# Shaping a nanobody against an ArsR/SmtB family transcription factor

A methionine on one of the target's helices offers a flexible, nonpolar side chain in a site rich in charged residues. The target is an ArsR/SmtB family transcription factor from Alphaproteobacteria, and the binder is a nanobody. All structures here are generated by computer, and the effects on binding are predicted from them rather than measured.

Target sequence: MMSPESMDAVFQALASATRREMLDIVRNDPGLSVGAVAQRFDVSRVAVMRHLSVLEEAGLIISDKRGRTRHLYMNAVPIQMIHDRWSSEYSGLWAGRMLDIKHLAEQRRAREGRDDEAETDAQKTGEPS

Starting nanobody: QVQLVETGGGLVQAGGSLRLSCAASGNTFGIHIMGWYRQAPGKQRELVAAITRLGLTDYADSVQGRFTISRDNAKNAVYLQMNSLTPEDTAVYFCNALKGRNRGGRYTDNYWGQGTQVTVSS

Structure prediction before any mutation:
């Protein structure tokens, strides 16, 4: 479930051809550093950082620290949630898919254990922004 | 609107360490990126390190592995831990903040501190 503010951030982030291209680059070559992404654009490192900041705030890019550098990955979940919201066929399919997921989870428990999915608690902070 | 105050500069021997601090005050809502730049005599100001509100960092190649930028959003502060200093790190270090003025991000405001001198003796 996505808040109106989070949804607005995703639309604002995607409303830039440059940022969409950055997403394509990171999706096609996961694990790039900020410097490596910046080499693909004819703009300053700070301009690249500003664009990445918008994508990061929207949840569309996540970074993972490995050693002394951060590596970038695309997160498509916010886009998927937006898509899911406005498909009337999907509203019915979503309900059916939740039932299918429940059935699959029950079958998996009957045969063996299951992997837990990572849960984010990003909205847990008390600081408004 | 936004005031930036740097502390922590000074004289240090090569191989030594310093920690720079910068606190932002005033209308600090909307500060997206904070960072450090430096300027040596006769050279252009260059980016040293930058950090976003959510922790994405970028470093100049010359300081990668030796410097660490961090940020405390509750205090509106940014820090630069400088290790393994060499005389080539001698410069005035400036704190920088990028603040958004409106939706869409077309207009951003740059704020600069007064600078703090870092001198690394051989």
């Amino acid at each position: 479930m996505m808040s109106p503010e989070s949804m607005d951030a995703v639309f604002q982030a995607l409303a830039s051809a440059t940022r969409r291209e950055m997403l394509d680059i990171v999706r096609n070559d996961p694990g790039l550093s900020v410097g490596a992404v910046a080499q693909r654009f004819d703009v300053s490192r700070v301009a690249v950082m500003r664009h990445l900041s918008v994508l990061e705030e929207a949840g569309l890019i996540i970074s993972d620290k490995r050693g002394r550098t951060r590596h970038l990955y695309m997160n498509a979940v916010p886009i998927q949630m937006i898509h899911d919201r406005w498909s009337s066929e999907y509203s019915g399919l979503w309900a059916g898919r939740m039932l299918d997921i429940k059935h699959l989870a029950e079958q998996r428990r009957a045969r063996e254990g299951r992997d837990d999915e990572a849960e984010t608690d990003a909205q847990k902070t008390g600081e408004p922004s | 609107q936004v005031q930036l105050v740097e502390t922590g500069g000074g004289l240090v021997q090569a191989g030594g360490s310093l920690r720079l601090s910068c606190a932002a005050s005033g209308n600090t809502f909307g500060i997206h990126i904070m960072g450090w730049y430096r300027q040596a005599p006769g050279k252009q100001r260059e980016l040293v390190a930058a950090i976003t509100r959510l922790g994405l960092t970028d470093y100049a190649d010359s300081v990668q592995g030796r410097f660490t930028i961090s940020r405390d959003n509750a205090k509106n502060a940014v820090y630069l831990q400088m290790n393994s200093l060499t005389p080539e790190d001698t410069a005035v270090y400036f704190c920088n903040a990028l603040k958004g003025r409106n939706r869409g991000g077309r207009y951003t405001d740059n704020y600069w501190g007064q600078g703090t001198q870092v001198t690394v003796s051989s």

Residues are numbered sequentially along each chain, without an antibody numbering scheme. The methionine is the target's M49, initially contacted by the binder's I33 in CDR1 and by L56 and D58 in CDR2. Each round makes one mutation in the current lead, the best design so far, and is compared with it.

## Round 1: L54M

L54M, in CDR2, is predicted to be tolerated. Leucine and methionine both lie against the target's helical residues E56 and E57, probably using the nonpolar stems of these glutamates. With no clear gain, the starting design remains the current lead.

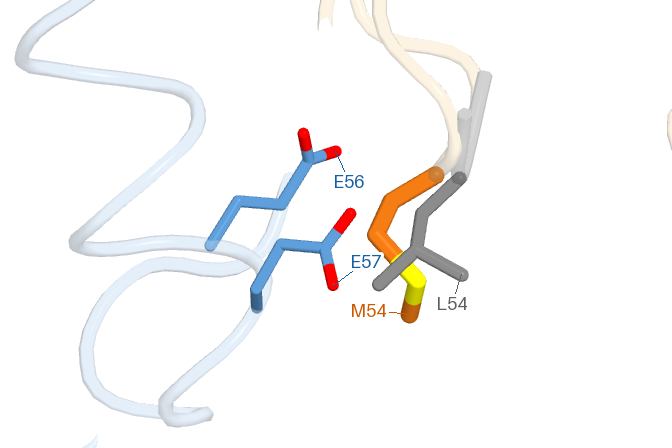
L54M beside the target's E56 and E57, with the old side chain in gray, the new one in orange and target residues in blue. Throughout, dashed lines are the polar contacts of just the one model drawn; the text counts only contacts that most of the models share.

## Round 2: R53T

R53T is expected to reduce affinity. This CDR2 arginine forms a salt bridge with the target's E57, which a short, neutral threonine cannot reproduce. The mutant yields no reliable binding pose, so that explanation is tentative. Arginine stays.

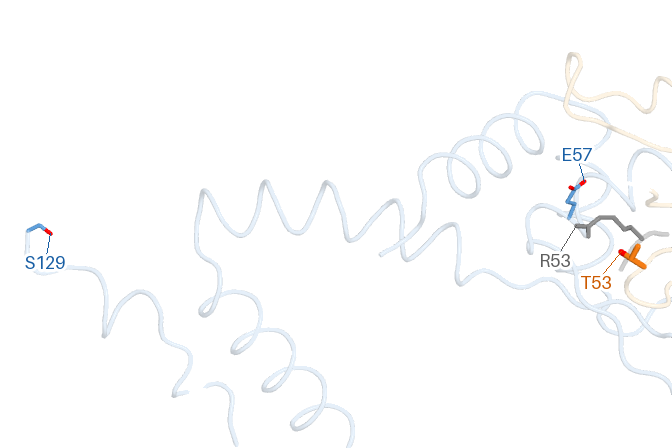
R53T with the target's E57 and S129.

## Round 3: T57D

T57D brings a large predicted gain. Threonine at this CDR2 position only grazes the target's V34, M49 and R70, whereas aspartate forms salt bridges with K65 and R70 on the target's strands. A negative charge seems to complement this basic patch. Elsewhere, the binder's framework residue L47 meets the target's V46, and the binder's L56 trades contact with V34 for S63. This design becomes the current lead.

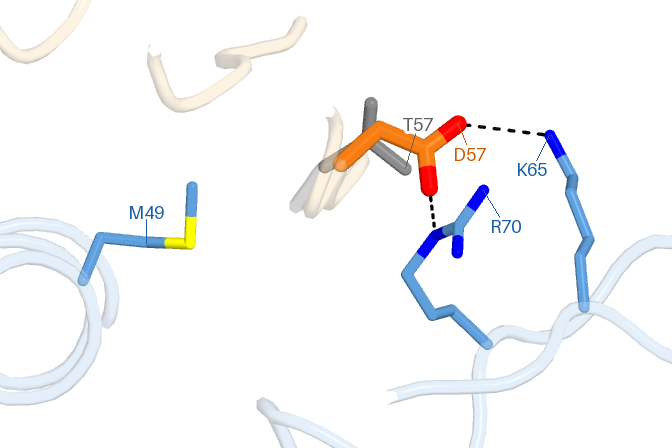
T57D with the target's M49, K65 and R70.

## Round 4: T108P

In CDR3, T108P leaves predicted affinity about the same. Threonine only brushes the target's R50, and proline makes no lasting contact, so there was probably little to lose. The mutation is not kept.

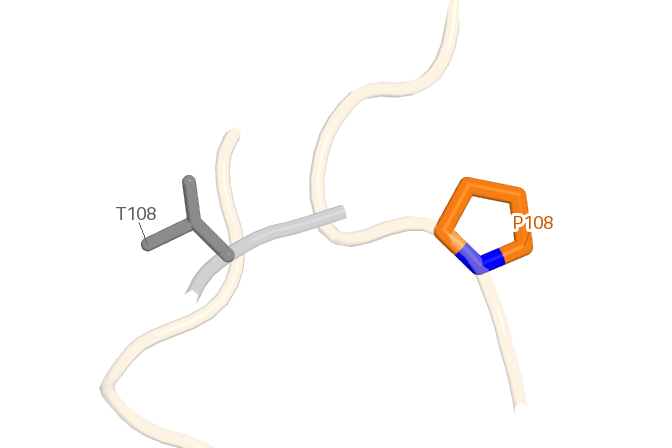
T108P, with the old binder overlaid on the new pose and no target residue near enough to show.

## Round 5: T108V

T108V is also predicted to be tolerated. Valine replaces threonine's hydroxyl with a methyl group and rests against the target's R50. An added contact need not bring a benefit, and the current lead keeps threonine.

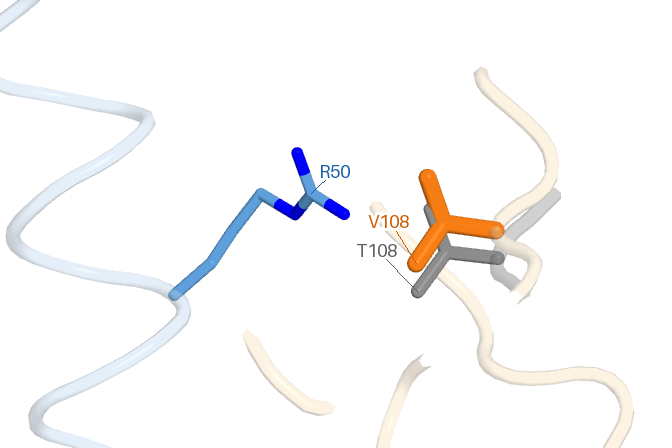
T108V beside the target's R50.

## Round 6: R53S

R53S gives a predicted loss. The binder's new serine hydrogen-bonds to the target's E57, as does the binder's H32, but the salt bridge is gone. Together with the threonine result, this suggests that a small hydroxyl side chain cannot replace arginine's charge and reach. Arginine is retained.

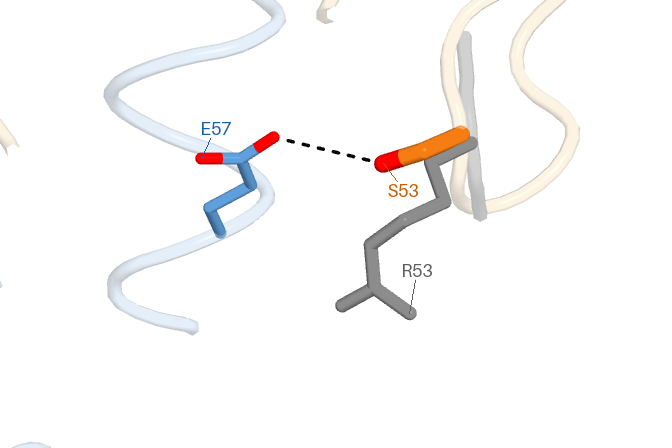
R53S beside the target's E57.

## Round 7: L54K

L54K is predicted to be damaging. Like leucine, lysine lies against the target's E56 and E57, so the contacts alone do not explain the loss. It forms no salt bridge with either, and its charge may be partly buried without compensation. Leucine stays.

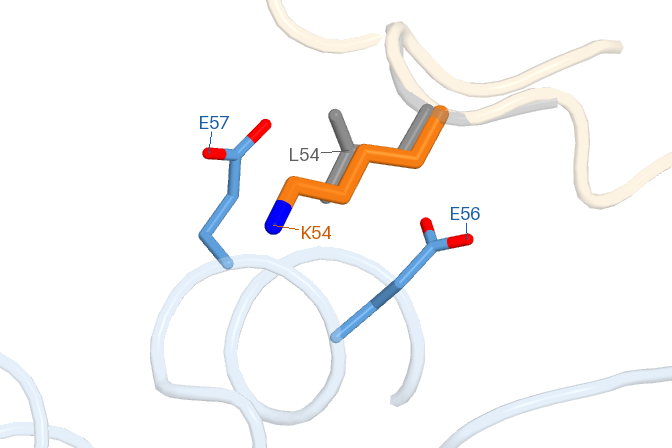
L54K with the target's E56 and E57.

## Round 8: L56F

L56F is expected to reduce affinity sharply. This CDR2 leucine nestles among the target's M49, L52, E56, S63, R70 and L72, between helix and strands. With phenylalanine, the complex cannot be modelled with confidence. The rigid ring may be too bulky for this pocket, and it is not adopted.

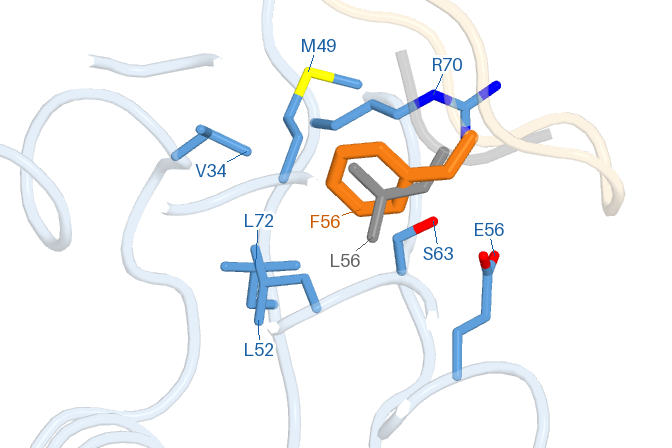
L56F among the target's V34, M49, L52, E56, S63, R70 and L72.

## Round 9: R103Y

Little predicted change follows from R103Y in CDR3. Arginine lightly touches the target's Q12, while tyrosine leans on both A9 and Q12. The extra packing seems to add little overall, and the current lead stands.

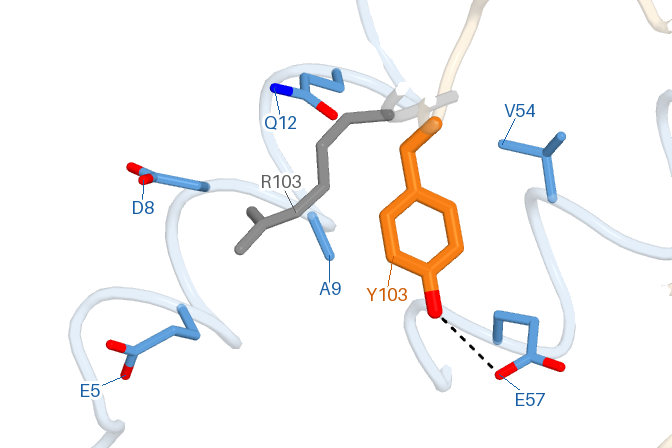
R103Y with the target's E5, D8, A9, Q12, V54 and E57.

## Round 10: L54G

For L54G, the prediction is a loss. Glycine has no side chain to cover the target's E56 and E57, and only skims E56. The binder's L56 also loses contact with the target's M49 and E56. New packing of the binder's A50 on M49 and R53 on E57 apparently does not compensate, so leucine remains.

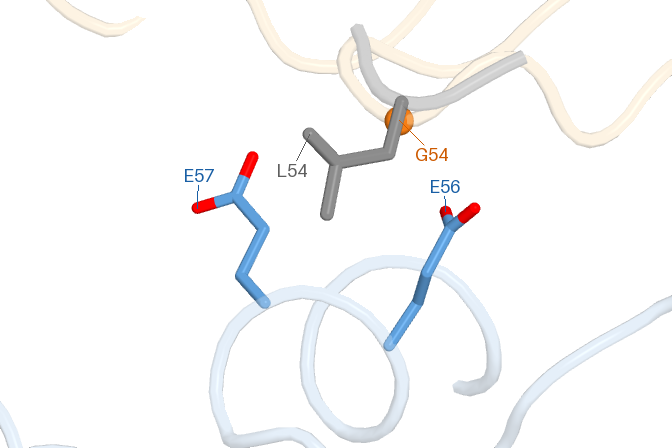
L54G with the target's E56 and E57.

## Round 11: D57Y

D57Y is predicted to be severely damaging. It removes the binder's carboxylate that pairs with the target's K65 and R70, and no dependable pose emerges. Both lost charge and added bulk could contribute. Aspartate stays in the current lead.

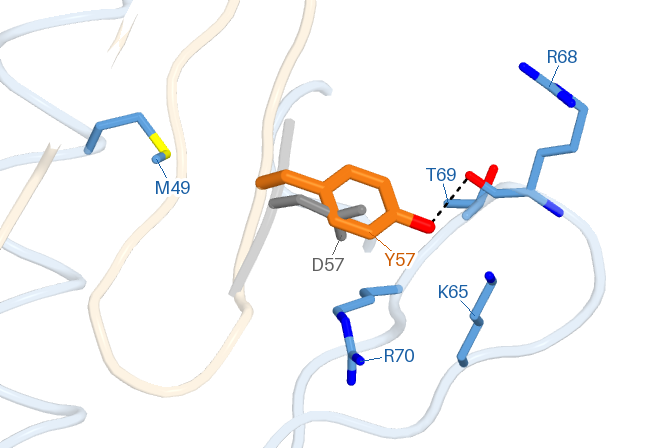
D57Y with the target's M49, K65, R68, T69 and R70.

## Round 12: Y59R

Y59R, in CDR2, is expected to reduce affinity. Arginine preserves tyrosine's backbone hydrogen bond to the target's R45 and adds a bond to the backbone of the target's R68. However, the binder's Q64 loses its own bond to that backbone, and the binder's D57 loses its salt bridge with K65. A positive charge near this basic patch may disrupt more than it adds, and tyrosine is kept.

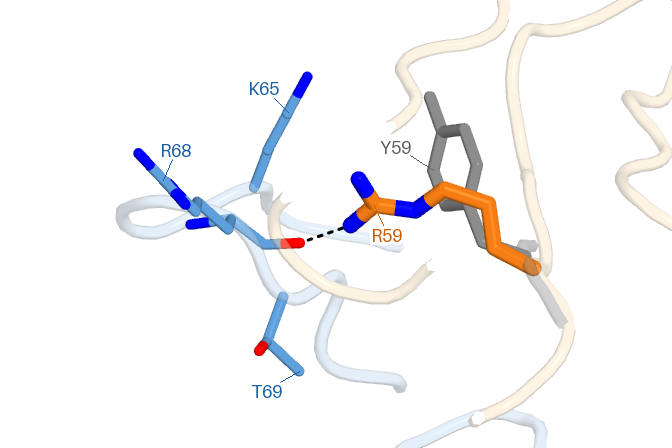
Y59R with the target's K65, R68 and T69.

## Round 13: L54A

L54A produces a large predicted loss. Alanine still contacts the target's E56 but not E57, and the binder's A50 takes over from L56 against the target's M49. The series suggests that binder position 54 suits a sizeable, uncharged side chain, although the contacts do not explain why alanine fares worse than glycine. The current lead is unchanged.

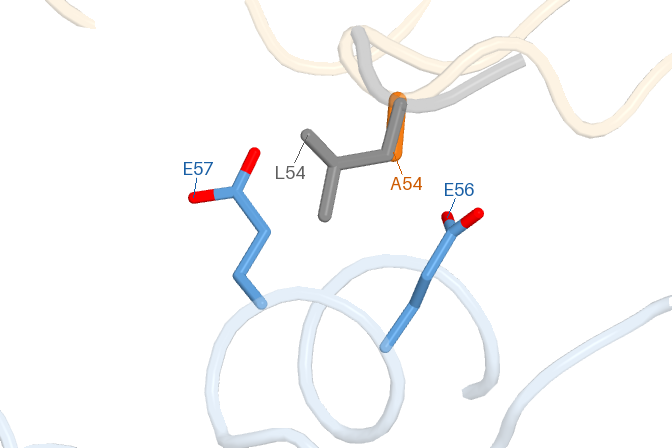
L54A with the target's E56 and E57.

## Round 14: G104I

G104I, in CDR3, is predicted to be tolerated. Glycine's backbone hydrogen bond to the target's Q12 disappears, and isoleucine finds no persistent partner. That bond therefore seems dispensable, but with nothing gained, glycine stays.

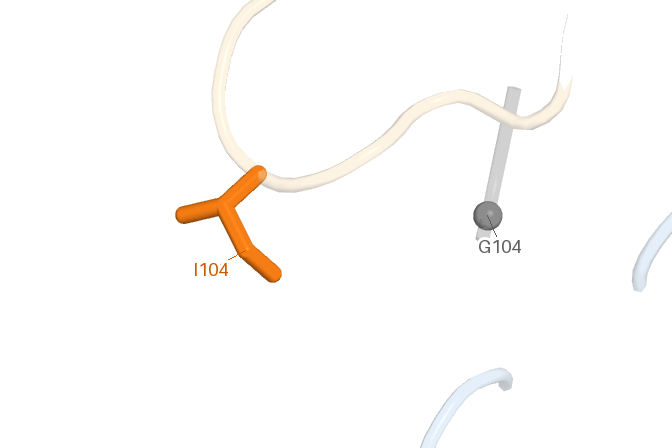
G104I, with the old binder overlaid on the new pose and no target residue near enough to show.

## Round 15: G100F

G100F is predicted to be advantageous. Glycine at this CDR3 position has no stable contact, whereas phenylalanine settles against the target's helical residues R50 and V54. The binder's H32 also gains packing on the target's E57. The ring probably covers unused nonpolar surface on the valine and the arginine's stem. This design, which also carries T57D, becomes the current lead.

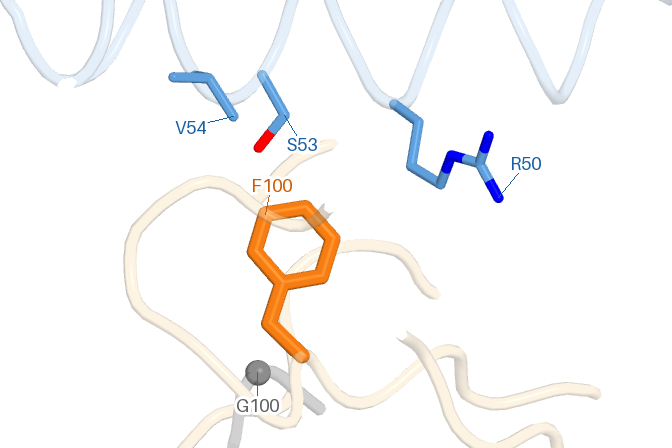
G100F with the target's R50, S53 and V54.

## Round 16: G55P

G55P, in CDR2, leads to a predicted loss. Glycine and proline both make only glancing contact with the target's E56 and R70. The binder's D61 gains a salt bridge with the target's R45, but the binder's H32 and L56 lose their packing on E57 and L72, respectively. Proline's restricted backbone may distort the loop, and glycine is retained.

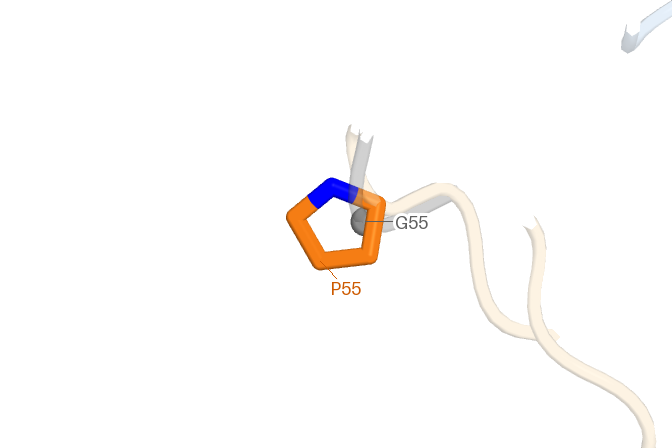
G55P, with no target residue near enough to show.

## Round 17: I33T

I33T is expected to reduce affinity greatly. This CDR1 isoleucine sits against the target's M49, R50 and S53, while threonine only grazes S53. The binder's H32 also loses contact with the target's E57. A smaller, more polar side chain apparently leaves this stretch of helix poorly covered, so isoleucine stays.

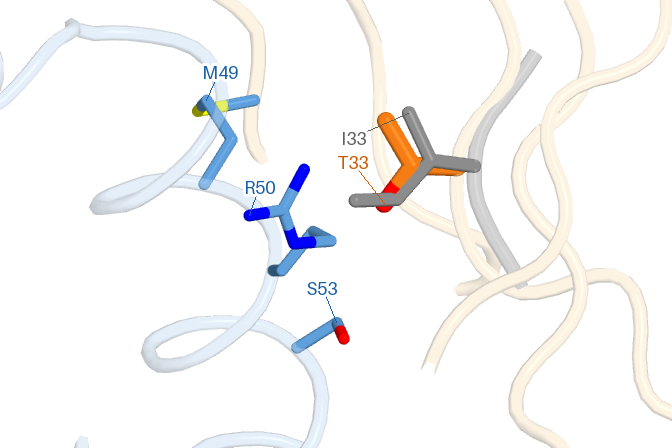
I33T with the target's M49, R50 and S53.

## The final design

The best design overall carries T57D and G100F. Its interface is modelled with confidence, and it shows a large predicted gain over the starting nanobody.

Final nanobody: QVQLVETGGGLVQAGGSLRLSCAASGNTFGIHIMGWYRQAPGKQRELVAAITRLGLDDYADSVQGRFTISRDNAKNAVYLQMNSLTPEDTAVYFCNALKFRNRGGRYTDNYWGQGTQVTVSS

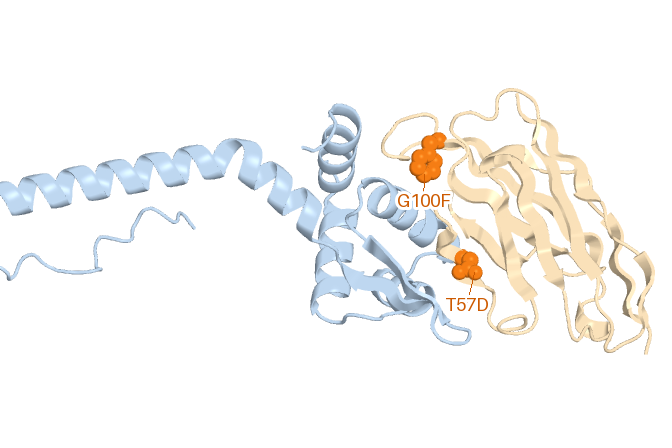
The final complex, with the target in pale blue, the binder in pale orange and the side chains that differ from the start as orange spheres.

## What this target wants from a binder

The predictions favor nonpolar packing along the helix that carries the target's M49. On the binder, that means isoleucine at 33, leucine or methionine at 54, leucine at 56 in the pocket between helix and strands, and phenylalanine at 100 against the target's R50 and V54.

They also favor charges that form salt bridges: the binder's R53 with the target's E57, and the binder's D57 with the target's K65 and R70. The binder's D58 pairs with the target's R45 too, though no mutation tests it. Binder positions 103, 104 and 108 appear forgiving for the substitutions tried.

The changes to avoid, according to the predictions, are small polar residues at binder positions 33 and 53, glycine, alanine or lysine at 54, proline at 55, aromatic rings at 56 and 57, and arginine at 59.